Student: The target is a bromo domain-containing protein from Perkinsus: MPDWERNEYRRLIQRICRHHKDVVEPFINPVPKNVPRYYDVISTPMDIGMIREKLDSFAYASRAEFEGDVRQMLSNAYLYNSPGEYVFERALEFHDLFNEQMNNTVAAVLEKAVQEEEAVMKTKRRRKA

The starting minibinder is: MSKLKKLSKYEEKIVERIEKMYEKLMEKLKDHPELQKDKERFYNAVGDSYVGWIAELESEKQRKLAMKELLVLFEKSVEKYEKAAKK

Computed backbone of the complex, before any changes:
């Protein structure tokens, strides 16, 4: 995954966290170890802190891997909590925001790929002249 | 529909089960419009986008596991919404 694409996903997470603090609050840090039965029910814990760390450490090879962790985090919330409960509803809101922001981010990634291709073509013309 | 052409017969059967569970649940929730709205949001946010993501996975093994997990997620959510409606 190119650095510029990885930075787009970092910005996506940052925008959601900055603009929707109440929505993201349950997911910022790992669920505390003393939450009843949580680690008996949830086999693959995931949180925004870990996703940010993996982005910063170049751990994602592809967009699908990054998306997979976000979906794991939200699936954990749906599996542990019930409809109408605070965390369940925050997960639904986060999911909508993530889907919307990913659509916008994919568009930006495609646009930047075209711009980089155009810049390469301009460099080739100047070298031949 | 174009997404379903990318899916195996196994994956398509799971999607069909999820769609049938959703339709059946929405009928049960007809007297609970707030729960209907909440479940519709769940279905839209989790269902179609999840299937789109699964289609991007390169490994057939990974795709099968993700589809099974999606089915389990929907089955458990149906139980929870049905319980909420009985209160």
């Amino acid at each position: 995954m190119p650095d510029w694409e990885r930075n787009e996903y970092r910005r996506l997470i940052q925008r959601i966290c900055r603009h929707h603090k109440d929505v993201v609050e349950p997911f910022i840090n790992p669920v505390p170890k003393n939450v009843p039965r949580y680690y008996d029910v949830i086999s693959t814990p995931m949180d925004i802190g870990m996703i940010r760390e993996k982005l910063d450490s170049f751990a994602y090879a592809s967009r699908a891997e990054f998306e997979g962790d976000v979906r794991q985090m939200l699936s954990n919330a749906y599996l542990y909590n019930s409809p109408g409960e605070y965390v369940f509803e925050r997960a639904l809101e986060f999911h909508d925001l993530f889907n919307e922001q990913m659509n916008n981010t994919v568009a930006a990634v495609l646009e930047k790929a075209v711009q980089e291709e155009e810049a390469v073509m301009k460099t080739k013309r100047r070298r031949k002249a | 529909m174009s997404k379903l052409k990318k899916l195996s017969k196994y994956e398509e059967k799971i999607v069909e089960r999820i769609e049938k569970m959703y339709e059946k649940l929405m009928e049960k929730l007809k007297d609970h419009p707030e729960l209907q709205k909440d479940k519709e949001r769940f279905y839209n946010a989790v269902g179609d986008s999840y299937v789109g993501w699964i289609a991007e996975l390169e490994s057939e093994k990974q795709r099968k596991l993700a589809m099974k997990e999606l089915l389990v997620l929907f089955e458990k959510s149906v139980e929870k919404y049905e319980k909420a409606a009985k209160k």

Tutor: Every structure and binding outcome here is predicted, and none is measured.

Student: Might the L73N variant be expected to bind more poorly?

Tutor: Yes, far poorer binding is expected. L73, on the binder's third helix, rests against the target's Y78 and L79. With asparagine, no reliable binding pose emerges, probably because a polar amide suits this greasy patch badly.

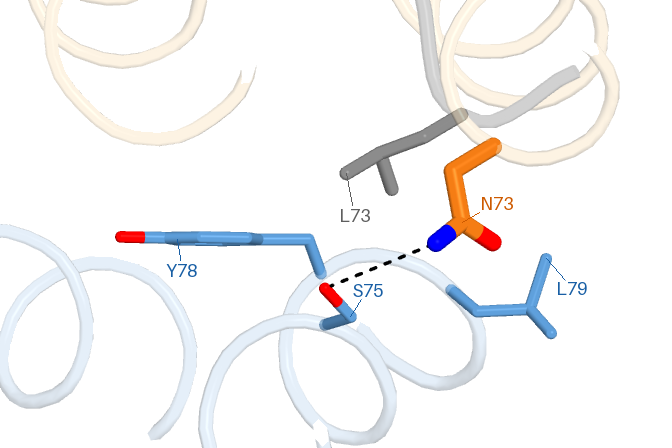
L73N near the target's S75, Y78 and L79, with the old side chain gray, the new one orange and target residues blue. These views use one predicted model apiece and draw its polar contacts as dashes; the discussion ignores those that don't recur across predictions.

Student: Does W53L do anything to binding at all?

Tutor: Yes, it is predicted to weaken it. On the binder's second helix, W53 covers the target's A64, E67, G68 and R71 and hydrogen-bonds to A64's backbone. Leucine, smaller and lacking the ring NH, keeps only the R71 contact. The binder's S49 also loses its hydrogen bonds.

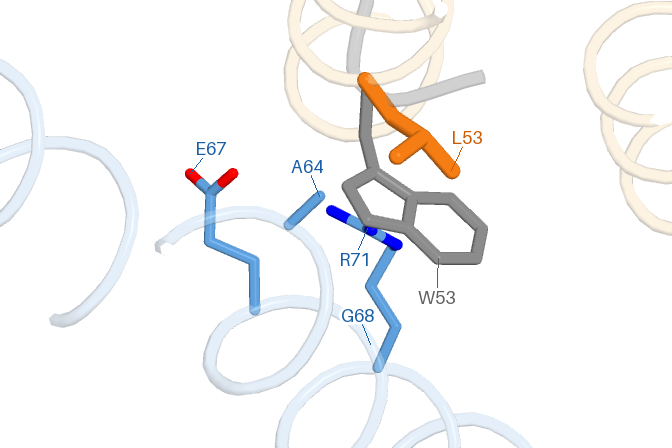
W53L with the target's A64, E67, G68 and R71.

Student: After L73H, how well does this binder bind?

Tutor: Probably far less well. Leucine's packing against the target's Y78 and L79 gives way to an uncertain pose. Histidine has bulk, but seems too polar or wrongly shaped.

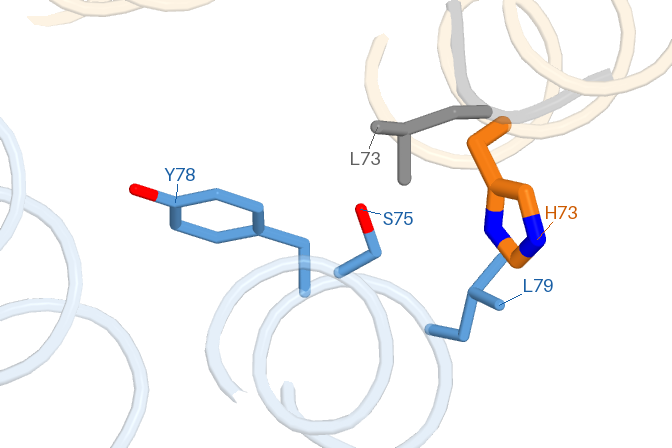
L73H laid onto the parent's pose, with the target's S75, Y78 and L79.

Student: Would you keep S49D or drop it?

Tutor: Drop it; predicted binding suffers. Serine, on the second helix, hydrogen-bonds to the target's R71 and N99. Aspartate merely touches N99 and forms no salt bridge with R71, so the small hydroxyl apparently fits better.

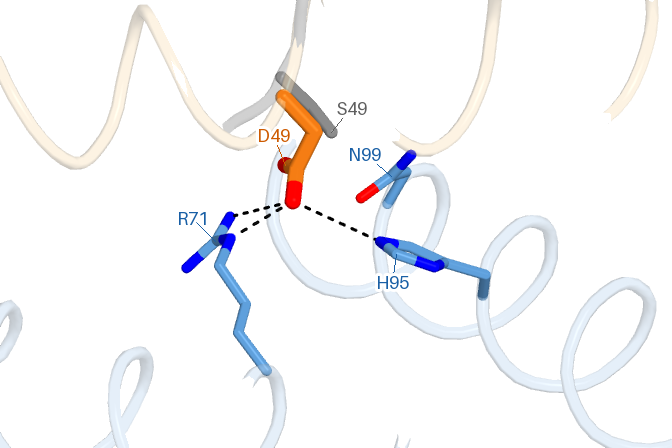
S49D with the target's R71, H95 and N99.

Student: With V46Q, S49L, K80I and Y81H together, is binding tighter or looser than the parent sequence's?

Tutor: Much looser, as modelled, with no dependable pose. In the parent sequence, V46 sits against the target's Y78 and H95, and S49 makes its two hydrogen bonds. The binder's K80 bonds to the backbone of the target's Y78, L79 and N81, while the binder's Y81 lies on the target's P83 and F88. All four are disturbed, so none can be singled out.

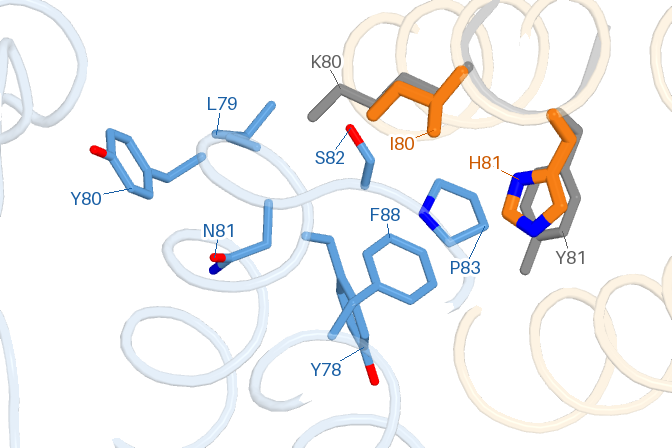
K80I and Y81H laid onto the parent's pose, with target residues Y78 through P83 and F88.

Student: Should we expect Y50N to bind more poorly?

Tutor: No; it should bind better, and it becomes the parent sequence. Tyrosine, on the second helix, leans on the target's R71 and hydrogen-bonds to its S75. Asparagine hydrogen-bonds to R71 instead. A compact polar group may suit this spot, though the contacts alone don't settle why.

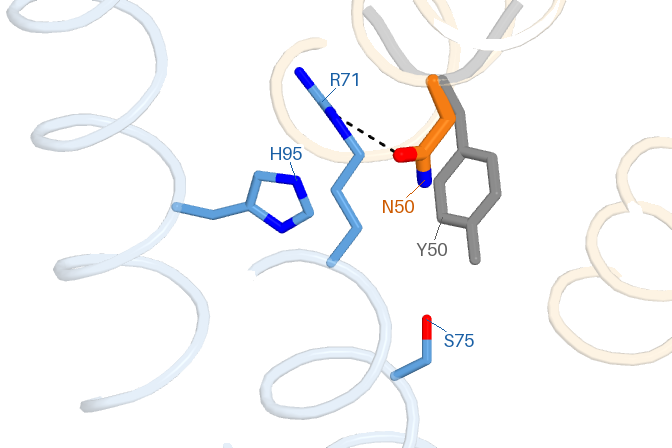
Y50N with the target's R71, S75 and H95.

Student: Do S2G, L4G, K5L and A84E together affect binding?

Tutor: Yes, they strengthen it in the prediction, and all four carry forward. The first three lie in the binder's opening loop, with no steady target contact before or after. On the third helix, E84 reaches the target's P83, which alanine did not. The binder's W53 regains packing on the target's A64, lost last round, while N50 loses its hydrogen bond. The added contacts may help, but no single change can be credited.

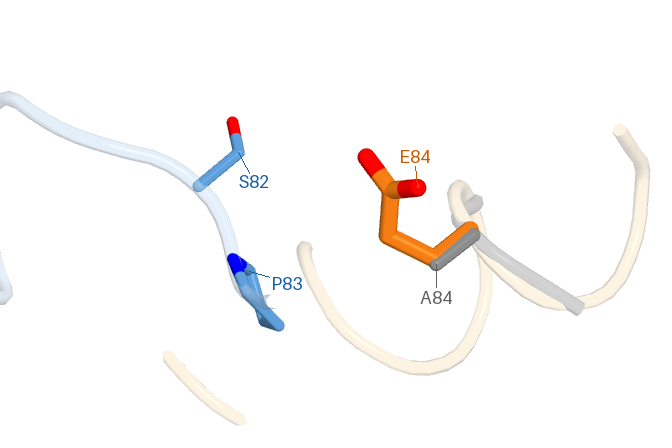
A84E with the target's S82 and P83.

Student: How well does it bind after Y81L?

Tutor: Probably much less well, and no trustworthy pose remains. The binder's tyrosine packs against the target's P83 and F88. Leucine is hydrophobic too, which suggests these rings need a broad aromatic partner.

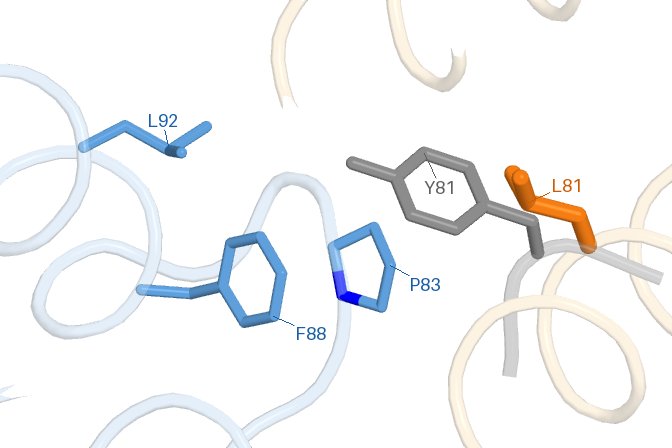
Y81L with the target's P83, F88 and L92.

Student: Would you keep a variant with N50H, E56L, L57E and K80D?

Tutor: Drop it; computed binding suffers badly. Where N50 only grazes the target, H50 packs on its R71 and hydrogen-bonds to S75. But L56 gives up glutamate's salt bridge to the target's R63, and D80 loses lysine's backbone hydrogen bonds, keeping only the P83 contact. Binder position 57 just brushes the target's A64 either way. An acid facing backbone carbonyls is a plausible culprit, though it isn't isolated here.

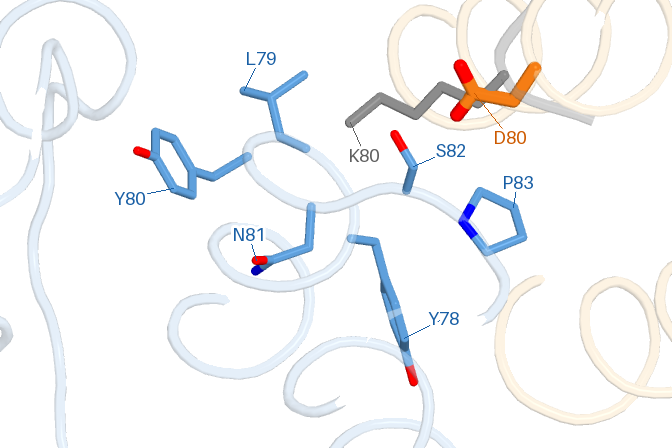
K80D with target residues Y78 through P83.

Student: Does L73V bind more tightly or more loosely than the parent sequence?

Tutor: More loosely, by prediction. Valine still packs on the target's Y78 and L79, but the binder's F42 loses touch with Y78, and its V46 with the target's H95. Staying hydrophobic seems to preserve the pose, while the shorter side chain may unsettle nearby packing.

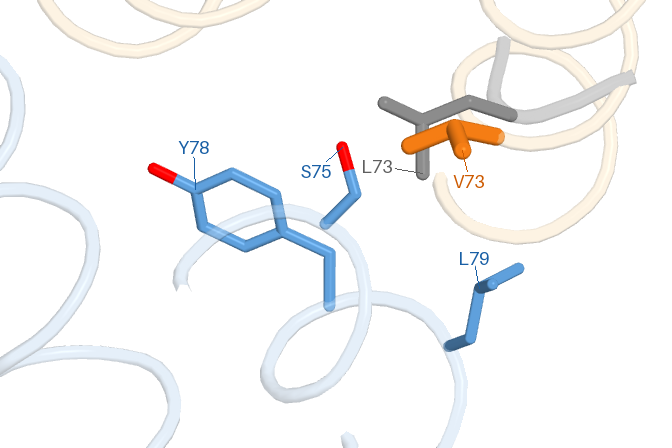
L73V with the target's S75, Y78 and L79.

Student: Might D38R, S49Q, E56T and Y81L together bind more poorly?

Tutor: Yes, much poorer binding is expected, with no convincing pose. Arginine could in principle relieve the repulsion between the binder's D38 and the target's E89. But the variant also replaces S49's hydrogen-bonding hydroxyl and E56's salt-bridging acid, and Y81L is already very damaging alone. The other three cannot be judged separately.

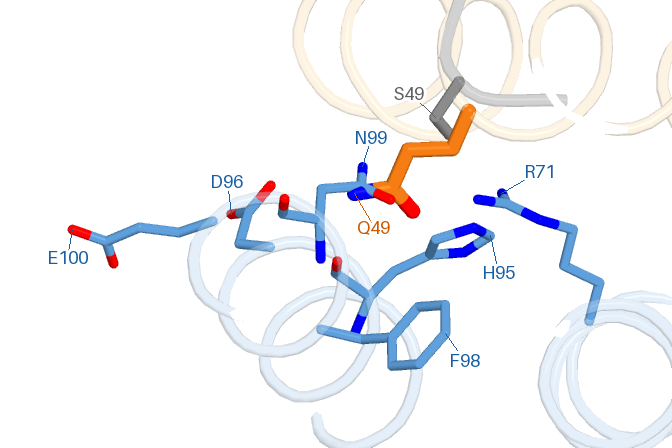
S49Q laid onto the parent's pose, with the target's R71, H95, D96, F98, N99 and E100.

Student: Does A45L make any difference?

Tutor: Yes, it weakens modelled binding. Alanine, on the second helix, nestles against the target's H95, and its backbone hydrogen-bonds to N99. Leucine contacts the target's L92 and D96 instead, and the binder's R41 loses its salt bridge to D96 and its packing on E93. The extra bulk probably crowds a close fit.

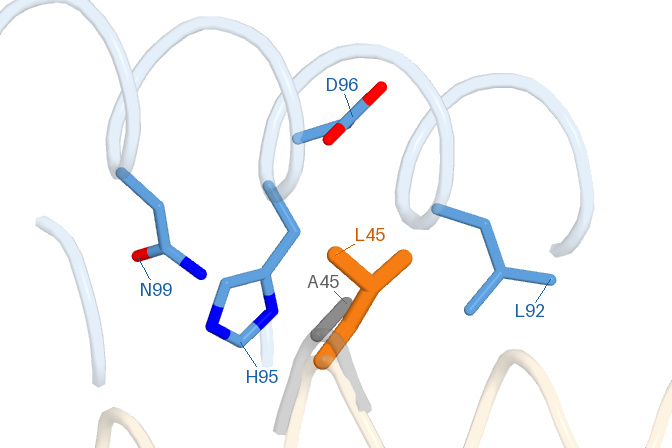
A45L with the target's L92, H95, D96 and N99.

Student: After D38S, A45Y, E56Q and L73K, how well does it bind?

Tutor: Probably far less well; the pose becomes unreliable. The binder sheds two acids, one near the target's E89 and one paired with its R63. It also puts a large ring in alanine's snug site and a charge against the target's Y78 and L79. Earlier rounds make those last two suspect, without apportioning blame.

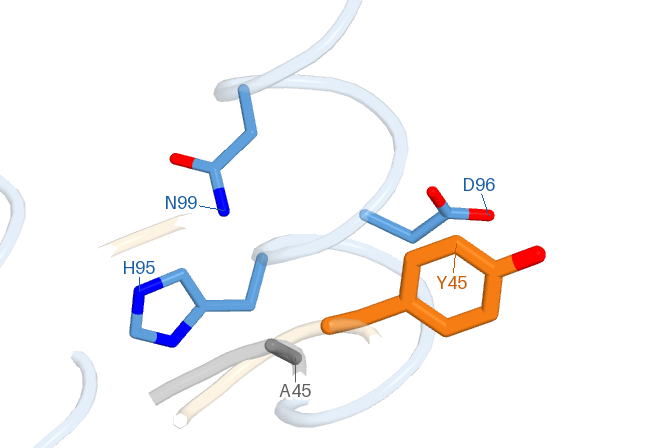
A45Y with the target's H95, D96 and N99.

Student: Would you keep or drop K80T?

Tutor: Drop it; predicted binding falls sharply. Threonine touches the target's S82 and P83 but makes none of lysine's hydrogen bonds to the backbone of Y78, L79 and N81. The binder's E84 also slips off P83. Lysine's long reach and positive tip likely suit the carbonyls at the end of that target helix.

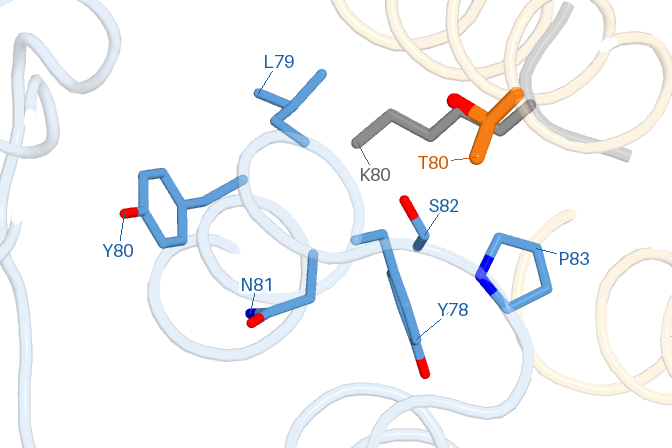
K80T with target residues Y78 through P83.

Student: Is binding tighter or looser with V78A?

Tutor: Tighter, as predicted, so this becomes the parent sequence. Neither residue at this third-helix binder position steadily touches the target, so contacts don't explain the gain. Alanine favors helices more than valine does, which might steady the binder.

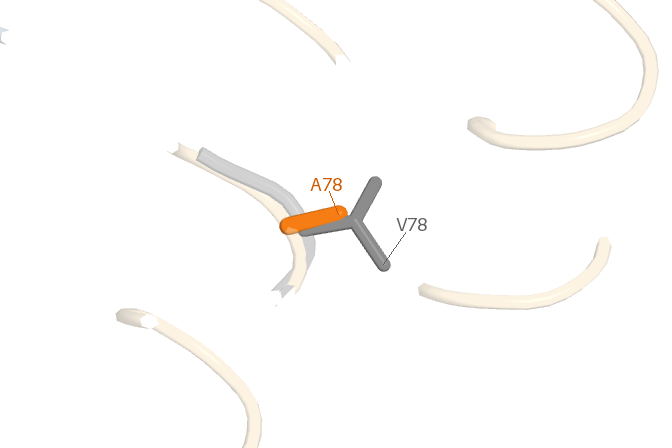
V78A, with no target residue close enough to draw.

Student: Might Q62D bind more poorly?

Tutor: No; binding should be similar, and the parent sequence stays. This third-helix position makes no lasting target contact as glutamine or aspartate, which may be why the charge is tolerated.

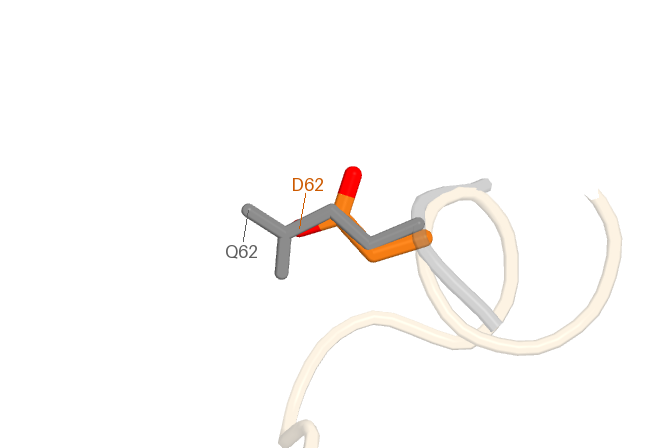
Q62D, with no target residue close enough to draw.

Student: Which design is best overall?

Tutor: The one carrying S2G, L4G, K5L, Y50N, V78A and A84E, predicted to bind far better than the start, with a confidently modelled interface: MGKGLKLSKYEEKIVERIEKMYEKLMEKLKDHPELQKDKERFYNAVGDSNVGWIAELESEKQRKLAMKELLVLFEKSAEKYEKEAKK

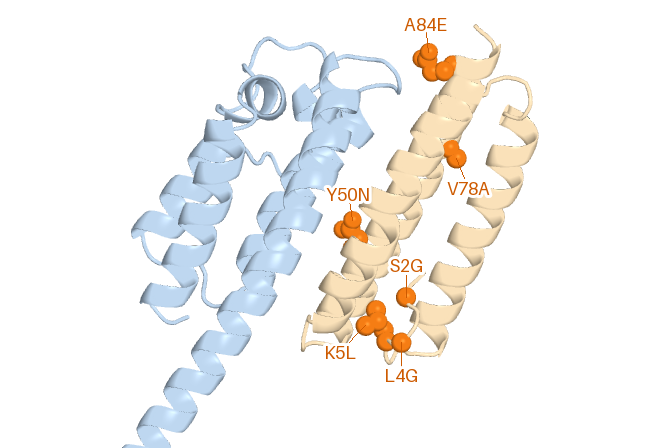
The final complex, with the target pale blue, the binder pale orange and side chains that differ from the start as orange spheres.

Student: What does this target want from a binder?

Tutor: On the binder's third helix, the predictions favor leucine at 73 against the target's Y78 and L79, lysine at 80 for the neighboring backbone, and tyrosine at 81 against P83 and F88. On the second helix, they favor a small alanine at 45, serine at 49 bridging the target's R71 and N99, asparagine over tyrosine at 50, and tryptophan's broad ring at 53.

The modelled interface also includes the binder's hydrophobic F42 and V46, salt bridges from its R41 and E56 to the target's D96 and R63, and E84 against the target's P83, though none is changed alone.

The predictions weigh most heavily against polar residues at binder position 73, a short side chain at 80 and losing the ring at 81. They also discourage valine at 73, bulk at 45, aspartate at 49 and shrinking 53.